# Fitting an antibody Fv to a GntR family regulator

A glutamate near the end of a helix lay in the middle of our site, within reach of two antibody loops. It belonged to the target, a regulatory GntR family protein from Micromonospora.

Here was the target sequence: MPTATAPYKVIANDFTAKIKSGELKPGDKLPTTRQIADEYGVSMNTAYRAMSLLHDRELITGQPGRGTYVAERSEP

And here was the starting Fv: VH: QVQLVQSGAEVKKPGASVKVSCKASGYTIFANNINWVRQAPGQGLEWMGDIVLKIGLIQYDKKFQGRVTMTRDTSISTAYMELSRLRSDDTAVYYCARMLRYADSPDDKDVWGQGTTVTVSS VL: DIQMTQSPSFLSASVGDRVTITCRASQGISNILAWYQQKPEKAPKRLIYAASGLDSGVPSRFSGSGSGTEFTLTISSLQPEDFATYYCQQGEDVPLTFGQGTKLEIK

This is the structural model for those sequences.
Amino acid sequence: MPTATAPYKVIANDFTAKIKSGELKPGDKLPTTRQIADEYGVSMNTAYRAMSLLHDRELITGQPGRGTYVAERSEP
Amino acid sequence: QVQLVQSGAEVKKPGASVKVSCKASGYTIFANNINWVRQAPGQGLEWMGDIVLKIGLIQYDKKFQGRVTMTRDTSISTAYMELSRLRSDDTAVYYCARMLRYADSPDDKDVWGQGTTVTVSS
Amino acid sequence: DIQMTQSPSFLSASVGDRVTITCRASQGISNILAWYQQKPEKAPKRLIYAASGLDSGVPSRFSGSGSGTEFTLTISSLQPEDFATYYCQQGEDVPLTFGQGTKLEIK
């Protein structure tokens, strides 16, 4: 199946939709990479790649030791 | 908090198919990865595959590829496992479970369904 | 696929005994290993996560150790409710695999 080569994109798109709909709001804490791997049934590497894509989309921000959060809106 | 409730016992003839349901209840914010594990009488546990309930990502163990189909109905929070071309050695208890591969605290708990007995006999 | 081999397959012991069950992986799995307890006609119950982490509500007489390819479950003082079948399970790679099980019986 073609989904085996792009699971990280499916995961990132799922989070992107949740952020855009307001289901996940700015400042909300995301699950850890390990929790994402478990919830989506993927390896840690796949989960890391999904998180990396969300960072590239500027939808999330990381805080060492504090976790990952939905990014604040840039509009004033 | 999450509970998994499975459909009832099934008796099937060789060559038939069986479809077991697994309803997830309780609150979850994210995807819900449902694993299917079976156990033949007196035998160990055998992972068959998994499906992510909310987005339909699927993996199968190669042993079942071509005979197993995992589907979902997000409107009723239910996962399904269908096994076709049944043989007598498919007689087993079939479990659905949220198995946490990467648990890192005592509160990261697995959730298992009660099991569904499938008996395949001529 | 990663094969998990448990030893022993059967163990006969008395209340109060210290018992040890060993699990070996066919390749390195870091600490991505769980131990499950299963009683007749019940779903498996996880006791240990991440090779050595004790699940909440699990008695402290249970402990796990190991990493890489060799893992151990120890029950320090066996109680009547501990007579069950025990499985190790690796989560490093799919297919997820279990050891063949260790049936612990009362002597």

HC and LC denote the binder's heavy and light chains, each numbered sequentially rather than by an antibody scheme. At the outset, HC Asn33 in CDR-H1 and HC Arg98 in CDR-H3 met that glutamate, target Glu39, while CDR-H2 lay against neighbouring Tyr40.

Every structure and effect on binding came from computation, not experiment. In each round we will compare a variant with the reference, the best design up to that point.

## Round 1: HC p.Ile29His

HC Ile29, in CDR-H1, only grazed target Lys18, Glu23 and Leu24. For the histidine variant, predicted binding improved greatly. His29 hydrogen-bonded to target Glu39, as did the backbones of HC Ala31 and Asn32, which suggested that the loop had settled around the glutamate. This variant became the reference.

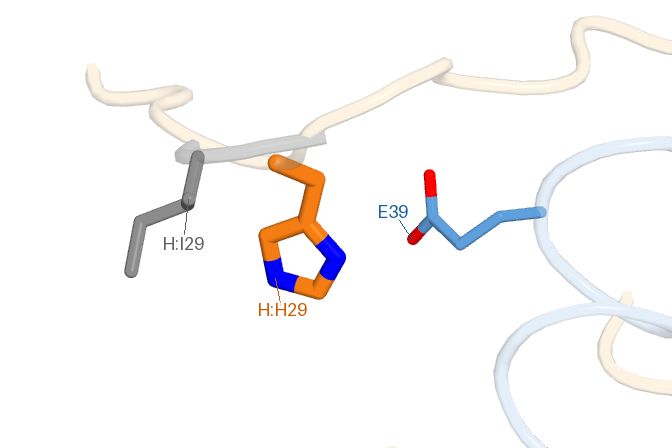
HC p.Ile29His near target Glu39, with the old binder laid onto the new pose, the old side chain gray, the new one orange and the target blue. Only one of the repeated predictions is pictured each time, with dashes for its possible hydrogen bonds; the discussion ignores those that don't recur across predictions.

## Round 2: HC p.Ala31Lys + p.Arg98Asn

HC Ala31 lay against target Glu39 and Tyr40, and HC Arg98 formed a salt bridge with Glu39. The variant behaved in the model as a severely compromised binder. Neither new residue held a steady contact, and HC His29 lost its hydrogen bond. Crowding at 31, the missing bridge or both could have been responsible.

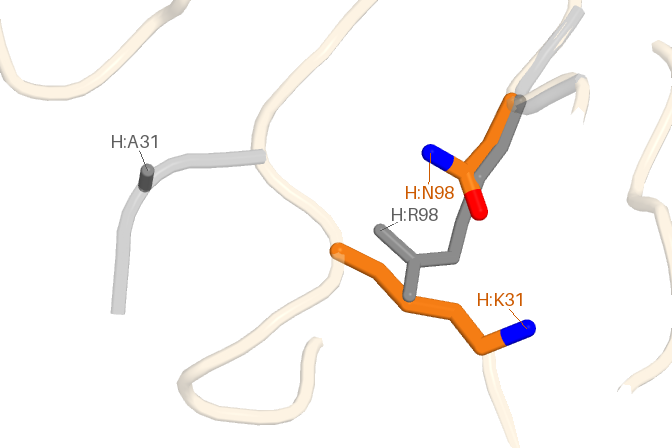
HC p.Ala31Lys + p.Arg98Asn, with the old binder laid onto the new pose.

## Round 3: HC p.Val52Asn

Over in CDR-H2, HC Val52 rested on target Tyr40. Asparagine went down as a predicted regression from the reference. It hydrogen-bonded to the backbone of target Glu39, but HC His29 let go of that residue. A polar bond apparently made a poor exchange for nonpolar contact with the ring.

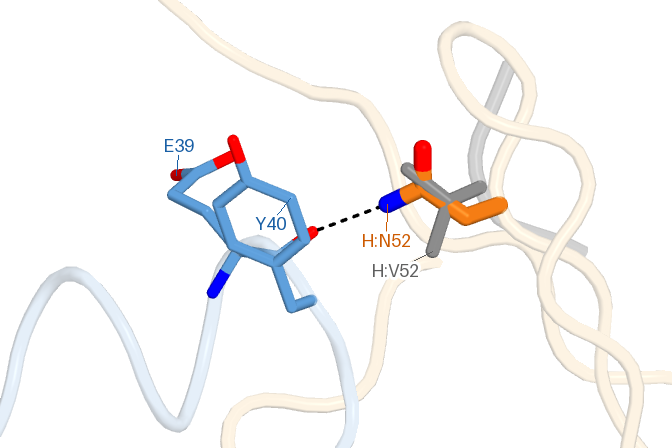
HC p.Val52Asn beside target Glu39 and Tyr40.

## Round 4: HC p.Ala31Gly + p.Met99Leu

HC Ala31 touched target Tyr40 and bonded through its backbone to Glu39, while HC Met99 had no steady partner. Computed binding after these substitutions was better than that of the reference, and both were carried forward.

The Gly31 backbone now bonded to target Tyr40, and HC Asn32 gained a backbone-to-backbone bond with target Glu39, although HC His29 lost its hold there. Leu99 merely brushed target Asp38. Removing a methyl group may have let the loop sit closer, but neither substitution was tested alone.

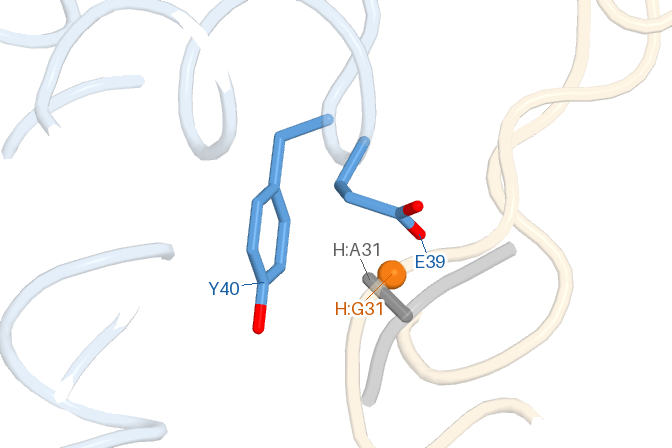
HC p.Ala31Gly beside target Glu39 and Tyr40.

## Round 5: HC p.His29Ile + p.Ile55Val

By now HC His29 only skimmed target Lys18, and HC Ile55 covered target Val10, Asp14 and Tyr40. For this variant, binding probably improved, and it became the reference.

Val55 kept the same partners. The restored Ile29 nestled against target Lys18, Glu23 and Leu24, with a backbone hydrogen bond to Lys18. Notice that this reversed our first substitution: the preferred residue at 29 may have depended on the surrounding loop, though valine's share could not be separated.

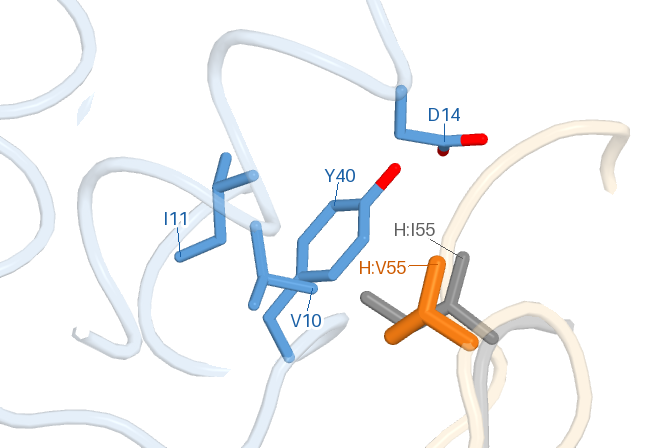
HC p.Ile55Val among target Val10, Ile11, Asp14 and Tyr40.

## Round 6: HC p.Val55Tyr + p.Tyr102Lys

HC Val55 sat on target Val10, Asp14 and Tyr40, while HC Tyr102, in CDR-H3, spread across target Arg34, Ala37, Asp38, Ser43 and Met44. The variant was modelled as a far poorer binder. It could not be placed reliably, so contacts offered no explanation. Bulk at 55 and a positive charge near target Arg34 were both plausible liabilities.

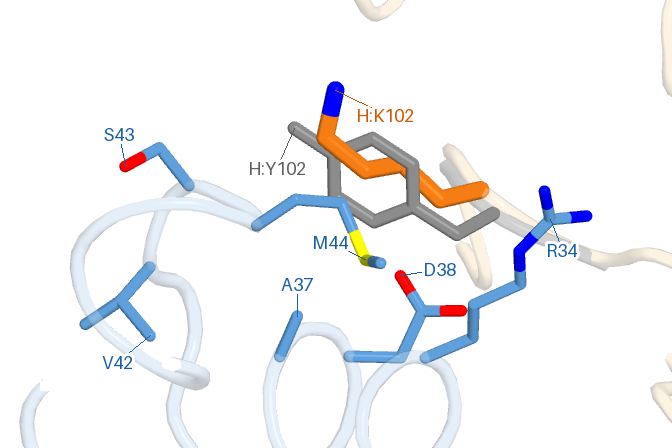
HC p.Tyr102Lys laid onto the earlier design's pose, near target Arg34, Asp38 and Met44.

## Round 7: HC p.Val52Leu + p.Arg101Tyr

HC Val52 contacted target Tyr40, and the backbone of HC Arg101 bonded to target Asp38. This pair registered as a large predicted regression. Again no trustworthy arrangement emerged, leaving crowding at 52 or a disturbed CDR-H3 as guesses.

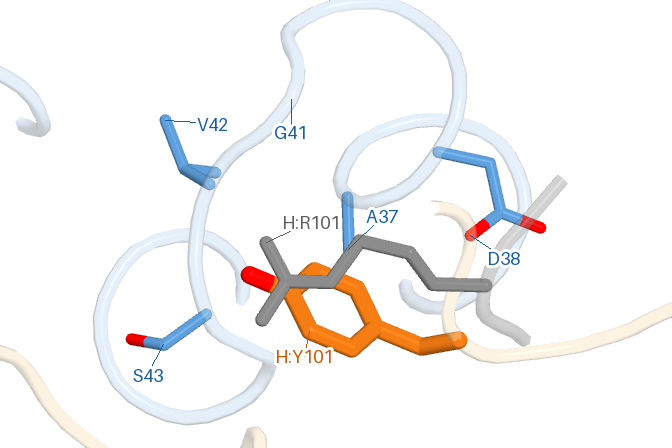
HC p.Arg101Tyr near target Ala37, Asp38 and Gly41.

## Round 8: HC p.Ile29Lys

HC Ile29 lay along target Lys18, Glu23 and Leu24. With lysine there, expected binding was on par with the reference, which stayed in place. The backbone bond to target Lys18 disappeared, but the packing remained, and HC Phe30 also reached Lys18. Lysine's hydrocarbon stem probably stood in for isoleucine.

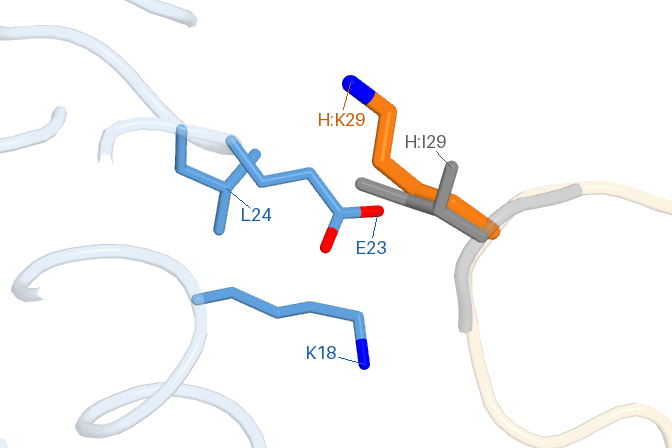
HC p.Ile29Lys beside target Lys18, Glu23 and Leu24.

## Round 9: HC p.Ile29Lys + p.Asn32Leu

HC Ile29 occupied that same patch, and HC Asn32 held target Glu39 through backbone hydrogen bonds. For this variant, binding probably persisted about unchanged. Lys29 made only glancing contact, while Leu32 preserved the bonds, presumably because they required no particular side-chain group.

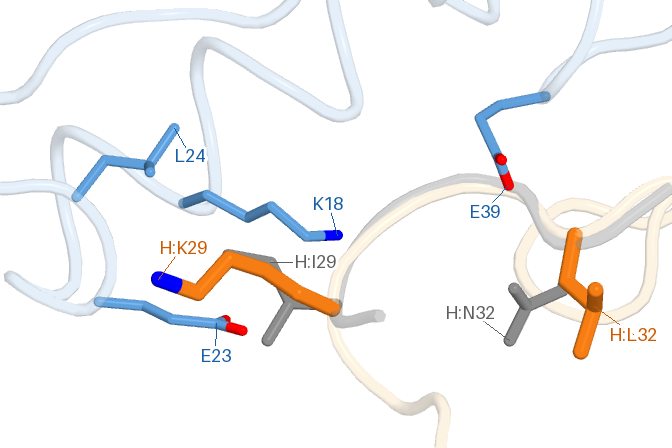
HC p.Ile29Lys + p.Asn32Leu with target Lys18, Glu23, Leu24 and Glu39.

## Round 10: HC p.Ile29Leu + p.Tyr102Phe

HC Ile29 met target Lys18, Glu23 and Leu24, and HC Tyr102 spanned the surface between target Arg34 and Met44. The variant behaved computationally as an equivalent of the reference. Leu29 gave up target Leu24, and Phe102 kept all of tyrosine's partners except target Ser43. The hydroxyl therefore seemed dispensable.

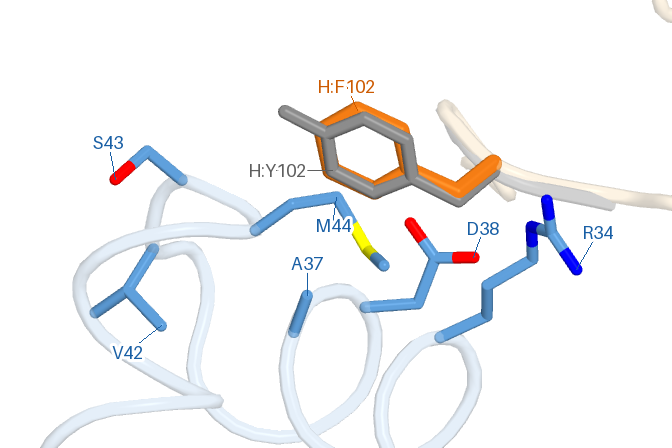
HC p.Tyr102Phe against target Arg34, Ala37, Asp38 and Met44.

## Round 11: HC p.Leu99Gln + p.Tyr102Trp

HC Leu99 scarcely reached target Asp38, which HC Tyr102 both covered and bonded through its backbone. The prediction was a steep regression from the reference.

Gln99 gained a hydrogen bond to target Asp38, and Trp102 kept most of tyrosine's contacts. Elsewhere, however, HC Ile29, Asn33 and Leu100 lost their packing against target Lys18, Gly41 and Asp38, respectively. Accommodating the larger ring or the polar glutamine may have shifted the wider interface.

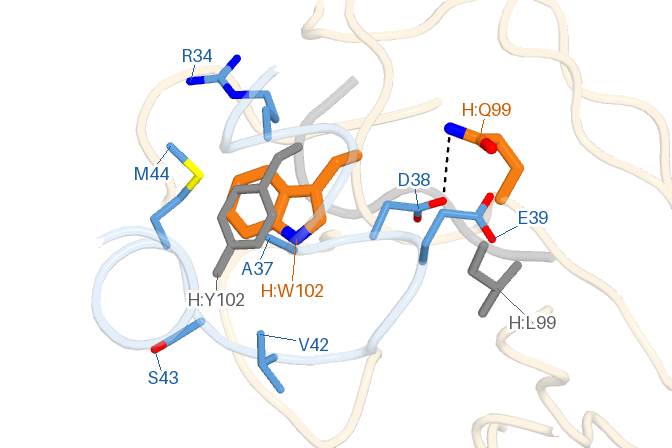
HC p.Leu99Gln + p.Tyr102Trp near target Arg34, Asp38, Glu39 and Met44.

## Round 12: HC p.Asn33His + p.Leu100Arg

HC Asn33 bonded to the backbone of target Glu39 and touched Gly41, while HC Leu100 leaned on target Asp38. Modelled binding afterwards was worse than that of the reference.

Those contacts survived, and Arg100 even added a salt bridge to target Glu39. But HC Asn32 lost a bond to Glu39, HC Asp104 lost its bridge to target Arg34, and HC Asp108 approached the like-charged target Asp38. Those costs probably outweighed the gain.

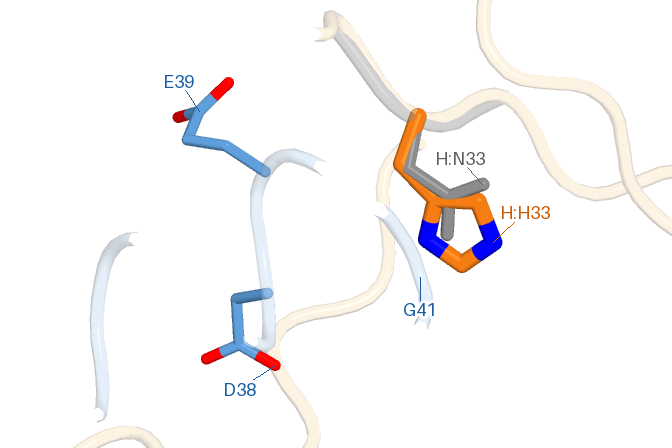
HC p.Asn33His beside target Asp38, Glu39 and Gly41.

## Round 13: HC p.Ile29Lys + p.Asp104Ser

HC Ile29 contacted target Lys18, Glu23 and Leu24, and HC Asp104 formed a salt bridge with target Arg34. For this variant, predicted binding stayed much the same. Lys29 kept only Glu23, and Ser104 hardly reached Arg34. The bridge may have been worth little, as is common where water competes for the charges.

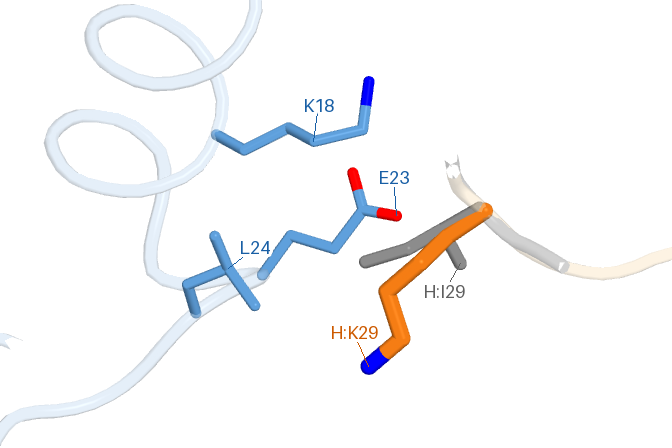
HC p.Ile29Lys with target Lys18, Glu23 and Leu24.

## Round 14: HC p.Arg98Lys + p.Asp108Asn

HC Arg98 paired with target Glu39, whereas HC Asp108 had no lasting target contact. In the model, the variant behaved much like the reference. Lys98 only grazed Glu39, Asn108 remained unengaged, and the HC Asp104 bridge disappeared too. This hinted that a lost bridge alone did not explain round 2, although removing an acid near an acidic surface might have compensated here.

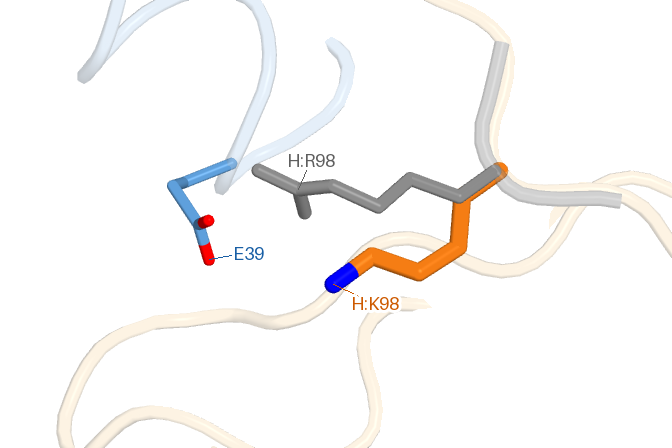
HC p.Arg98Lys near target Glu39.

## Round 15: HC p.Ile29Gln + p.Leu100Tyr

HC Ile29 rested on the patch around target Glu23, and HC Leu100 on target Asp38. The computed verdict was essentially no change from the reference. Gln29 traded packing for a hydrogen bond to Glu23, and Tyr100 still lay on Asp38. Both positions appeared to have room for alternatives.

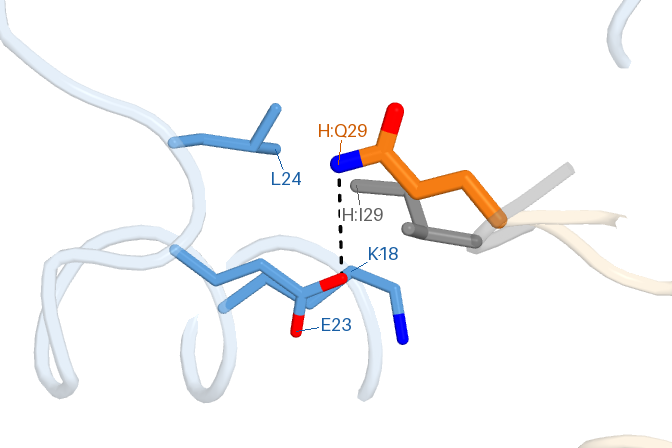
HC p.Ile29Gln beside target Lys18, Glu23 and Leu24.

## Round 16: HC p.Gly31Asp + p.Asp108Tyr

The backbone of HC Gly31 bonded to target Tyr40, while HC Asp108 had no steady partner. Predicted binding after these substitutions was far worse than that of the reference.

Asp31 placed a negative charge beside target Glu39, HC Asn32 lost its backbone-to-backbone bond there, and HC Lys54 neared target Lys18. Tyr108 settled against target Gln35. Repulsion and crowding at 31 offered a likely explanation, but the tyrosine could also have contributed.

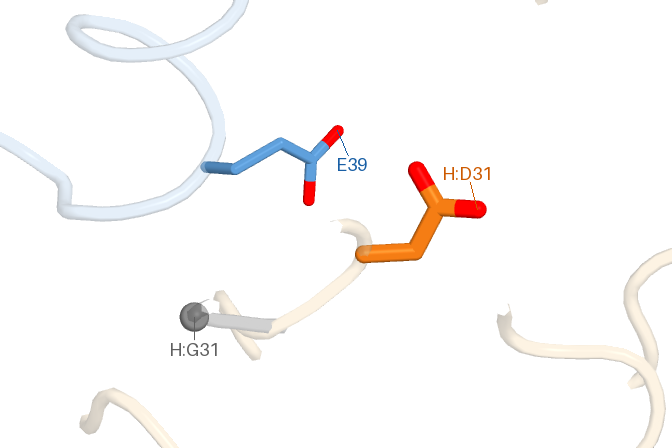
HC p.Gly31Asp near target Glu39, with the old binder laid onto the new pose.

## Round 17: HC p.Asn32Leu

HC Asn32 gripped target Glu39 with its backbone. The leucine variant was predicted to behave as an equivalent binder, so the reference stood. The same hydrogen bonds remained, supporting the idea that this position worked through its main chain.

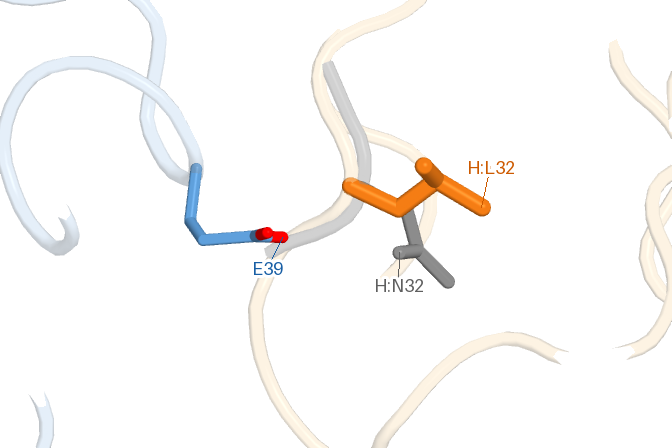
HC p.Asn32Leu beside target Glu39.

## The design carrying HC p.Ala31Gly + p.Ile55Val + p.Met99Leu

The best design overall was the reference from round 5. It had a confidently modelled interface and was predicted to bind far better than the start.

Its sequence was: VH: QVQLVQSGAEVKKPGASVKVSCKASGYTIFGNNINWVRQAPGQGLEWMGDIVLKVGLIQYDKKFQGRVTMTRDTSISTAYMELSRLRSDDTAVYYCARLLRYADSPDDKDVWGQGTTVTVSS VL: DIQMTQSPSFLSASVGDRVTITCRASQGISNILAWYQQKPEKAPKRLIYAASGLDSGVPSRFSGSGSGTEFTLTISSLQPEDFATYYCQQGEDVPLTFGQGTKLEIK

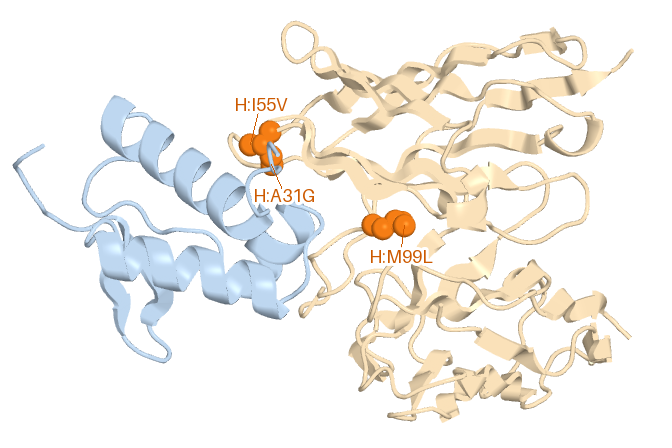
The whole final complex, with the target pale blue, the binder pale orange and the side chains that differ from the start as orange spheres.

So what did this target want? The predictions favored an interface carried by HC, with LC left unchanged. The backbone of HC 31 to 33 fitted against target Glu39 and Tyr40, and that of HC 101 and 102 against target Asp38. They favored a tiny residue at HC 31, compact nonpolar side chains at HC 52 and 55, and tyrosine or phenylalanine at HC 102. HC Phe30, never varied, supplied further packing around target Phe15, Leu24 and Pro31.

In that setting, HC 29 accepted several side chains, HC 32 accepted leucine, and individual salt bridges seemed negotiable. The predictions argued against asparagine at HC 52 and, on the evidence of paired substitutions only, against charge at HC 31, extra bulk at HC 52 or 55, and lysine or tryptophan at HC 102. Above all, they favored preserving the close fit around the target's glutamate over adding a polar contact at its expense.